A minibinder against the HD domain of Cbei_0205

The binder covers a largely hydrophobic, helical surface on the HD domain of Cbei_0205, an uncharacterized protein from Clostridium beijerinckii. Loops and charged side chains line its rim. None of these binders has been made or assayed, so structures and binding outcomes alike are predictions.

Target sequence: NLKHFLDVARIAQLINLEESLGFNKEIIYTTAILHDIGKSLQYENGTPHEISSWEISKEILHNYRYNEEEIEIIKQGILGHRDKKSENFAQLMYRADKLSRL

Starting binder, 92 residues: LSDATEDAAEQLSNIAMDYEGGKAPLPSVLRRLKKVKKELKAEAKRTEAEAEAAGDPDNKAVPFLNVWIDVAKFLEKSTRRNMKKEAAAAHH

This is the structural model for those sequences.
């Protein structure tokens, strides 16, 4: 079952607002668009999708001058979206991804 | 996010789903990606002009739009590569 990044983004933003977590909406949506980009582009040769997605995303993000905190948040969201032990922003993205599959 | 940006995001999501599912011919996927990229570039230009007029050089919306443009470019490049592979396979 393929999930829209948009469902993930919308659920994550809803949780973010409902629980007053204070995360930036643009960061949520950008993390969501990037989180499975490795899966969608035939990088599925045995490498976990979150790792492939981060490697592609790192290249895309490298060309822009984001502060280090923003980059780390996005990285954690991508790498942790499949990990139930995730914390903070990564946990938000994990929860949203899981809920988008129900 | 502006309405135009959210619409572009929805288009990218739908294109990715159609491509992964094998439902859409690659030339159609490429055409749709070019359209979305053009729309995102127009929005980035508009947002940049608004940030300049407001004196807000630290506006974060433009960097995030540029990421989305680069995602579209990445998908475009991948689609073109796969089209070449299909053409080569058909002649082998």

Binder helix 3 lays F64, V67, W68, V71, F74 and L75 across a patch that includes target T30, I33, I37, L41 and I60. Helix 1 runs alongside, over target L2, F5, L6 and R10. Each candidate is compared with the parent sequence, meaning the best design so far, and its substitutions carry forward only if it improves on that parent.

1. E6Y and A16Q both fall in helix 1, where E6 forms a salt bridge with target R10 and A16 grazes target L2 and S40. The variant's predicted binding parallels that of the parent sequence. Y6 rests against target K25 and Y29, perhaps making up for the lost bridge, while Q16 makes only glancing contacts.

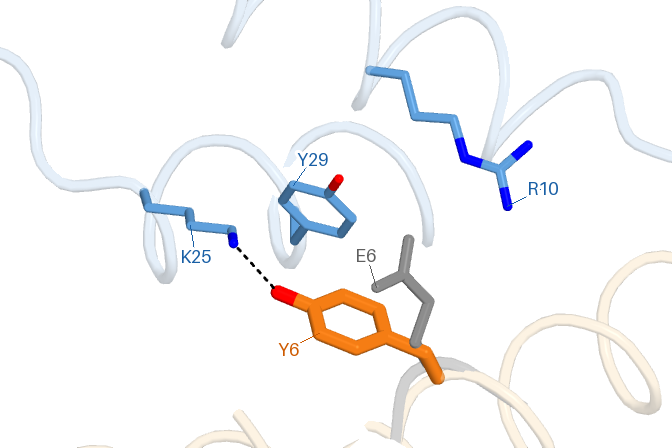
E6Y, with the old side chain in gray, the new one in orange and target R10, K25 and Y29 in blue. Throughout, dashed lines are the polar contacts of just the one model drawn; the description keeps to bonds found in a majority of the models.

2. M17V shortens a helix 1 side chain that lies against target L2. For binding to the target, the substitution is predicted to be neutral. V17 just reaches target K3, and binder S78 gains a hydrogen bond to the backbone of target L41, so small losses and gains may cancel.

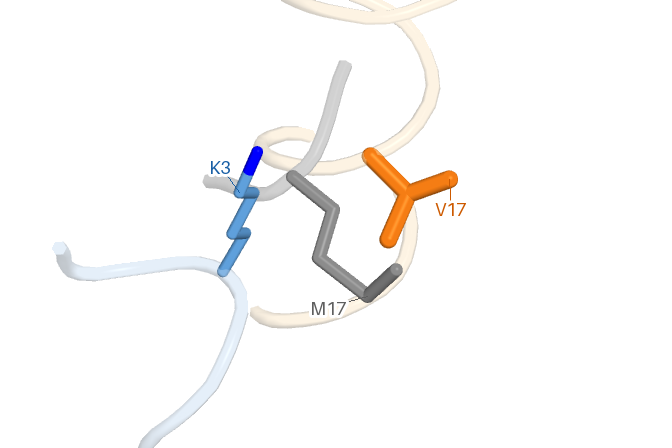
M17V near target K3, with the old binder superimposed on the new pose.

3. S13W and M17Y put aromatic rings on helix 1, where S13 meets target F5 and M17 meets target L2. This candidate is a weaker predicted binder than the parent sequence. It cannot be placed reliably on the target. Crowding against the target's N-terminal segment is plausible, but neither substitution can be singled out.

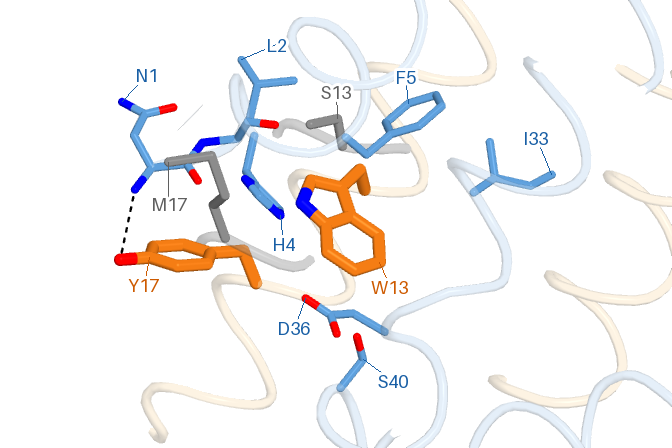
S13W and M17Y with nearby target residues, including L2, H4, F5 and I33.

4. F64I removes a helix 3 ring that sits among target E26, I27, T30 and Y66. The variant underperforms the parent sequence in modelled binding. No trustworthy pose emerges, but a smaller, beta-branched side chain probably cannot span the surface that the flat ring covers.

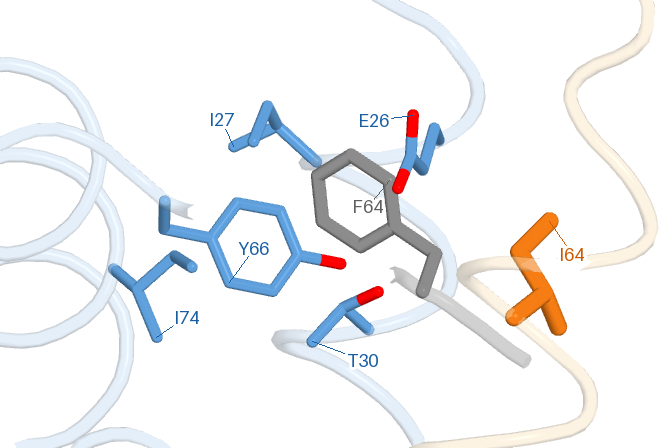
F64I among target E26, I27, T30 and Y66.

5. D70S alters a helix 3 residue that touches target I60 and Y64 and hydrogen-bonds to the tyrosine. The computed effect on binding is neutral. Serine keeps both the hydrogen bond and the contact with target I60, suggesting that a small polar group can serve here without a charge.

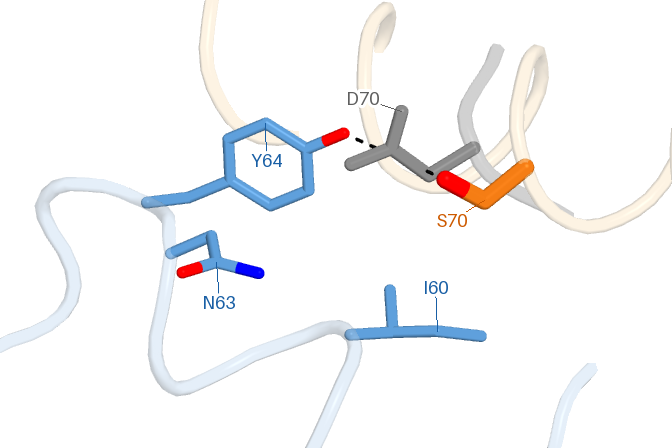
D70S beside target I60, N63 and Y64.

6. S13D introduces a carboxylate where helix 1 rests on target F5. The variant is expected to bind much like the parent sequence. D13 contacts target F5 and L6 and hydrogen-bonds to the F5 backbone, so a short acceptor seems to fit, though without a clear advantage.

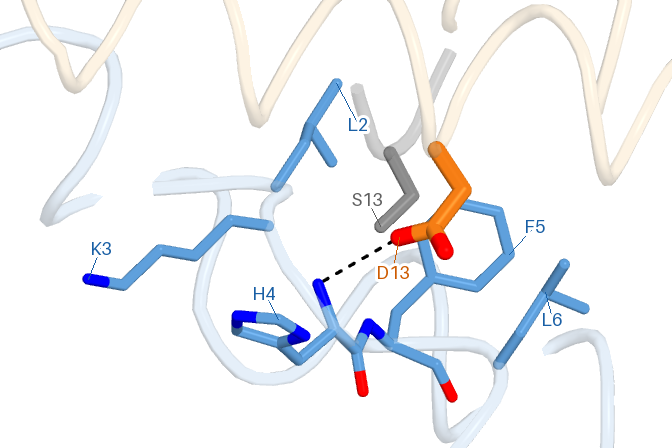
S13D alongside the target segment from L2 to L6.

7. W68F trims a helix 3 side chain that contacts target Y29 and I33 and hydrogen-bonds to target T30. Predicted binding is on a par with the parent sequence. F68 lies against target F5 and I33 and cannot form that bond, which suggests the indole is dispensable.

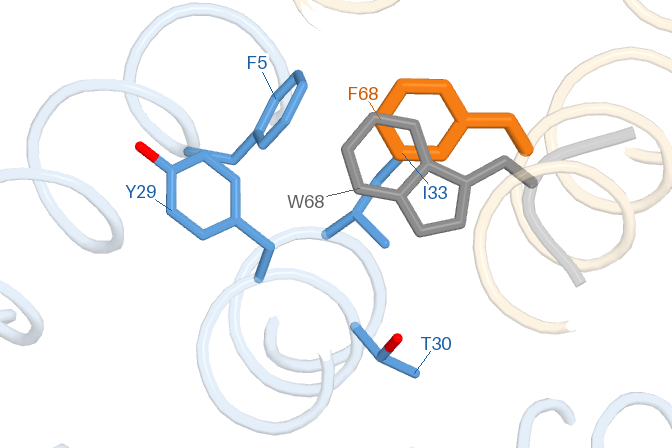
W68F with target F5, Y29, T30 and I33.

8. N66V changes a helix 3 residue that leans on target Y64 and shares a backbone hydrogen bond with it. The substitution is predicted to be beneficial and carries forward. V66 keeps the packing without the bond, and binder V62 now reaches target R65, although binder F64 and W68 lose contacts. A nonpolar neighbour may suit the tyrosine ring, but these mixed changes do not clearly explain the gain.

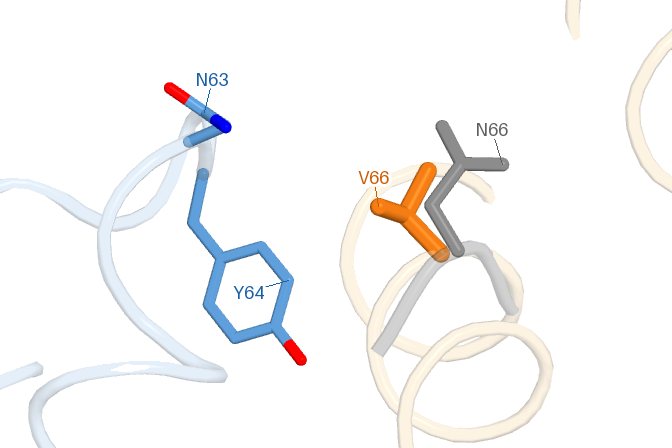
N66V next to target N63 and Y64.

9. E10R in helix 1 comes with D70T in helix 3. In the current parent, E10 only brushes target L6, and D70 target I60. The candidate is a far weaker predicted binder than the parent sequence and has no dependable pose. Arginine may be repelled by target R10, and threonine is a poor helix former, but their effects cannot be separated.

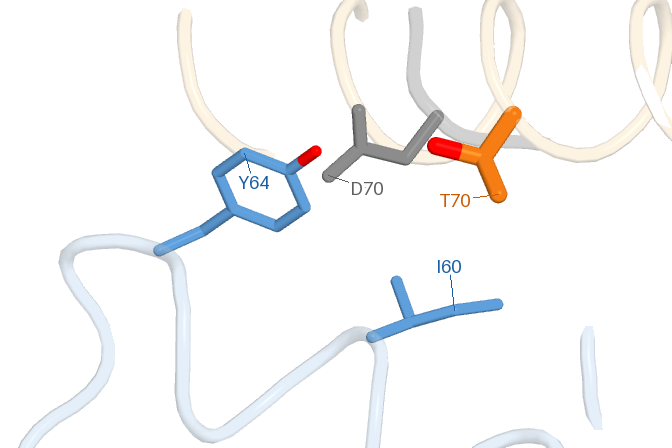
D70T beside target I60 and Y64.

10. A16M lengthens a helix 1 residue touching target L2 and K3, while F74L shrinks a helix 3 residue touching target I37, L41 and I56. The variant outperforms the parent sequence in predicted binding, and both substitutions are kept. M16 reaches target F5 and I33, L74 settles against target L41 and I60, and binder M17 and E20 pick up target H4 and S40, respectively. Together, the changes may seat the two helices better on the hydrophobic patch.

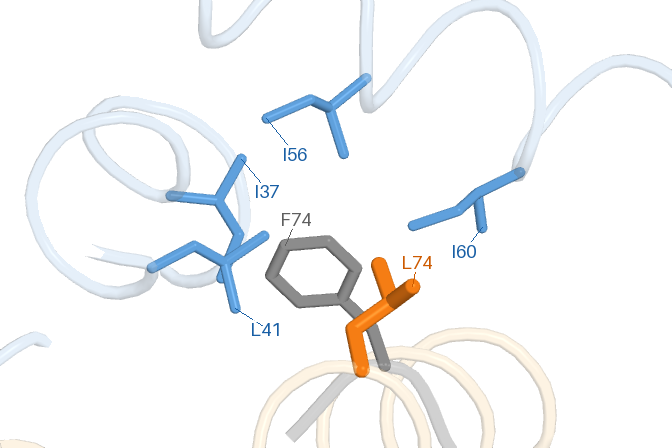
F74L among target I37, L41, I56 and I60.

11. E10H replaces a helix 1 glutamate that now contacts target L6 and pairs with target R10, and S78Y enlarges a helix 3 residue that skims target L41. The pair is neutral for modelled binding. H10 hardly engages the target, while Y78 lies against target L41, possibly offsetting the lost salt bridge.

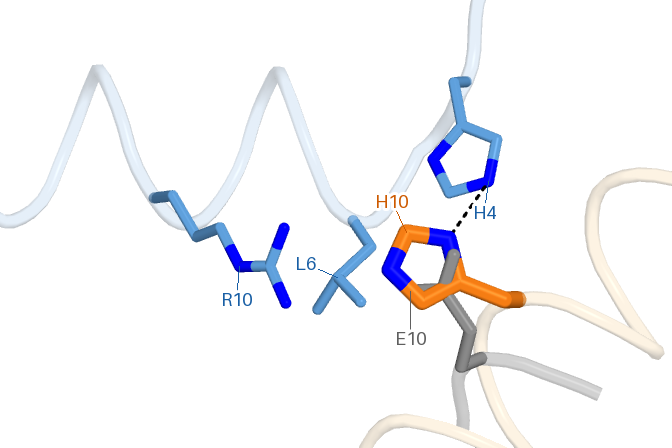
E10H near target H4, L6 and R10.

12. Y19M and E20A change neighbours in helix 1. Y19 rests on target Q42, while E20 touches target L2 and hydrogen-bonds to target S40. Computed binding is essentially no different from the parent sequence. M19 contacts target S40 and makes a backbone hydrogen bond to target Q42, and A20 meets target K39. This edge apparently accepts more than one arrangement.

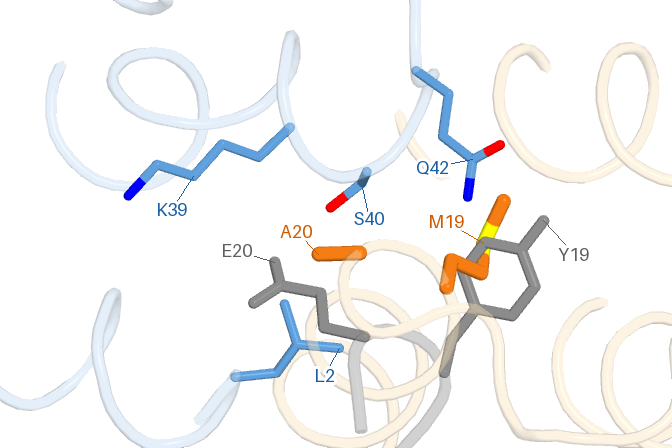
Y19M and E20A with target L2, K39, S40 and Q42.

13. S13I and E20F make two helix 1 positions hydrophobic. S13 now hydrogen-bonds to target H4 and the backbone of target F5, and E20 to target S40. Predicted binding falls far below that of the parent sequence, and the pose is uncertain. Neither new side chain can form those bonds, and their bulk may add to the cost.

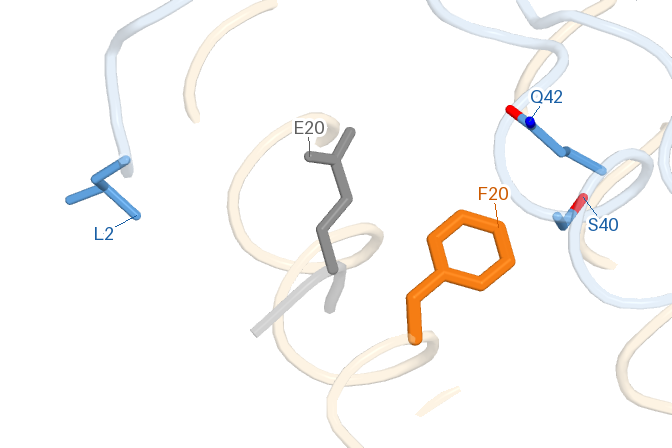
E20F near target L2, S40 and Q42.

14. E10K and N14Y also lie in helix 1, where E10 forms its salt bridge with target R10 and N14 hydrogen-bonds to target H4. The pair is predicted to be detrimental to binding. K10 puts a positive charge close to target R10, and Y14 finds no stable partner. Repulsion and the lost bonds could both contribute.

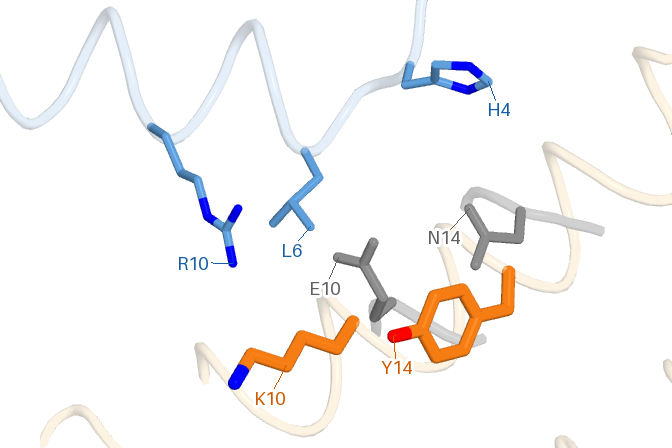
E10K and N14Y with target H4, L6 and R10.

15. W68Q puts a smaller, polar side chain on helix 3, where tryptophan now contacts target F5, Y29 and I33. The variant is a stronger predicted binder than the parent sequence and takes its place. Q68 retains only target I33, so added contact does not explain the gain. It may ease crowding near binder M16, which reaches the same patch.

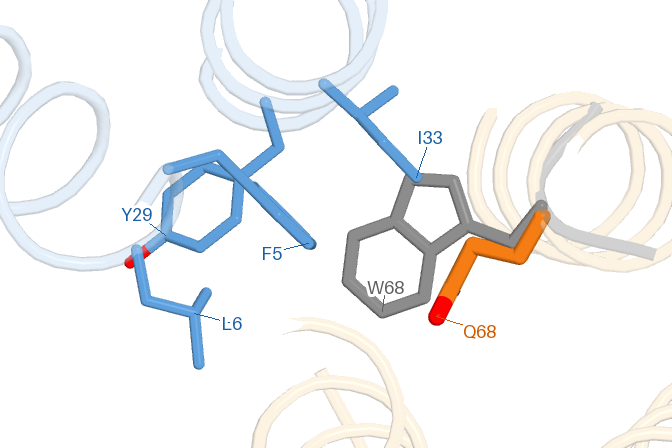
W68Q among target F5, L6, Y29 and I33.

16. S13H replaces the helix 1 serine that nestles against target H4, F5 and L6, hydrogen-bonding to the histidine and the F5 backbone. In modelled binding, the variant underperforms the parent sequence. H13 touches the same residues but makes neither bond, and binder N14 loses its own bond to target H4. The ring is probably too large for this polar network.

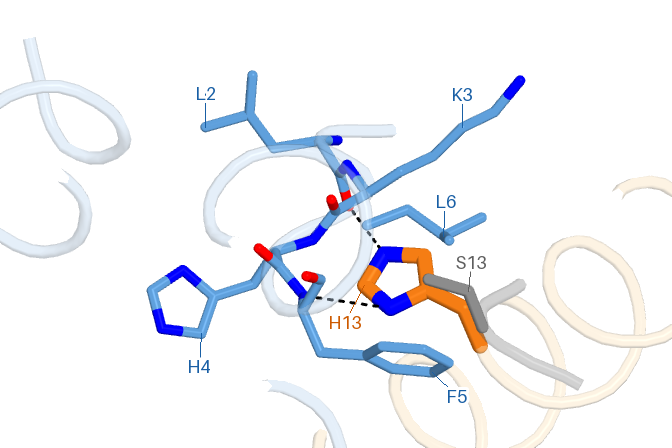
S13H alongside target L2, K3, H4, F5 and L6.

17. E6L removes a helix 1 salt bridge to target R10, and V66N restores asparagine where helix 3 leans on target Y64. Together they are predicted to benefit binding, and both carry forward. Binder L6 only grazes target L6 and Y29, and N66 stays against target Y64. Binder K60 and V67 gain packing against target E70 and Y66, respectively, perhaps reflecting a better seated helix 3. Neither substitution can take the credit alone, but valine at binder position 66 is evidently not required.

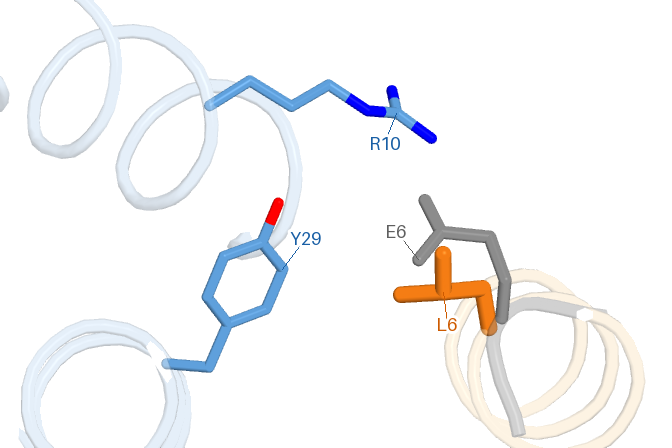
E6L near target R10 and Y29.

18. D70A and S78V remove polar groups from helix 3. D70 contacts target I60 and hydrogen-bonds to target Y64, while S78 lightly touches target L41. This candidate is expected to bind more weakly than the parent sequence. A70 keeps the packing but loses the bond, V78 adds little, and binder N82 loses a hydrogen bond to target Q42. The missing polar contacts are a likely cause, though the two substitutions are not separated.

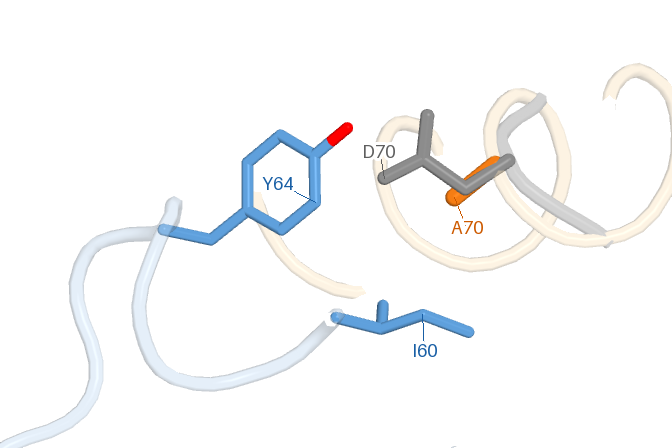
D70A beside target I60 and Y64.

The best design is candidate 17, which differs from the start by E6L, A16M, W68Q and F74L. Its predicted binding is far better than that of the starting binder, and its interface is modelled with confidence.

Final sequence: LSDATLDAAEQLSNIMMDYEGGKAPLPSVLRRLKKVKKELKAEAKRTEAEAEAAGDPDNKAVPFLNVQIDVAKLLEKSTRRNMKKEAAAAHH

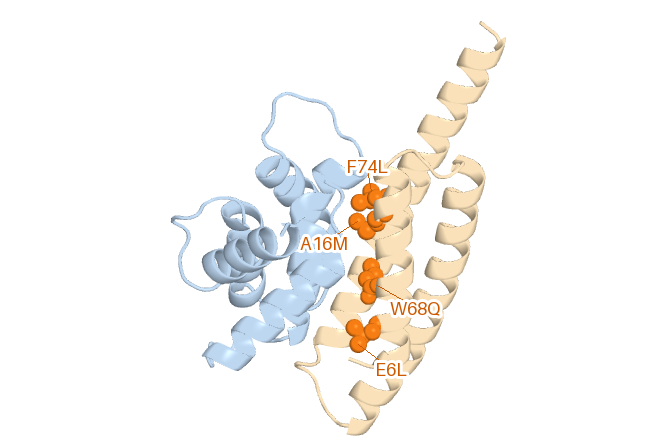
The final complex, with the target in pale blue, the binder in pale orange and the side chains that differ from the start as orange spheres.

The predictions favor a binder that covers the target's hydrophobic patch with helix 3. That means an aromatic ring at binder position 64, over target Y29 and T30, and aliphatic side chains at 67, 71, 74 and 75, across target I33, L34, I37, L41 and I60. More bulk is not always better: glutamine is preferred to tryptophan at binder position 68, and leucine at 74 does well together with methionine at 16. At the rim, binder K60 pairs with target E70, and either aspartate or serine at binder position 70 can hydrogen-bond to target Y64.

On helix 1, the predictions favor a small hydrogen-bonding residue at position 13, facing target H4 and the F5 backbone, with binder N14 in support. Glutamate at binder position 10 complements target R10, whereas the salt bridge from position 6 is dispensable. The clearest things to avoid in the binder are isoleucine at 64 and a bulky side chain at 13. Positive charge at 10 and alanine or threonine at 70 also look unfavorable, although that evidence comes only from paired substitutions.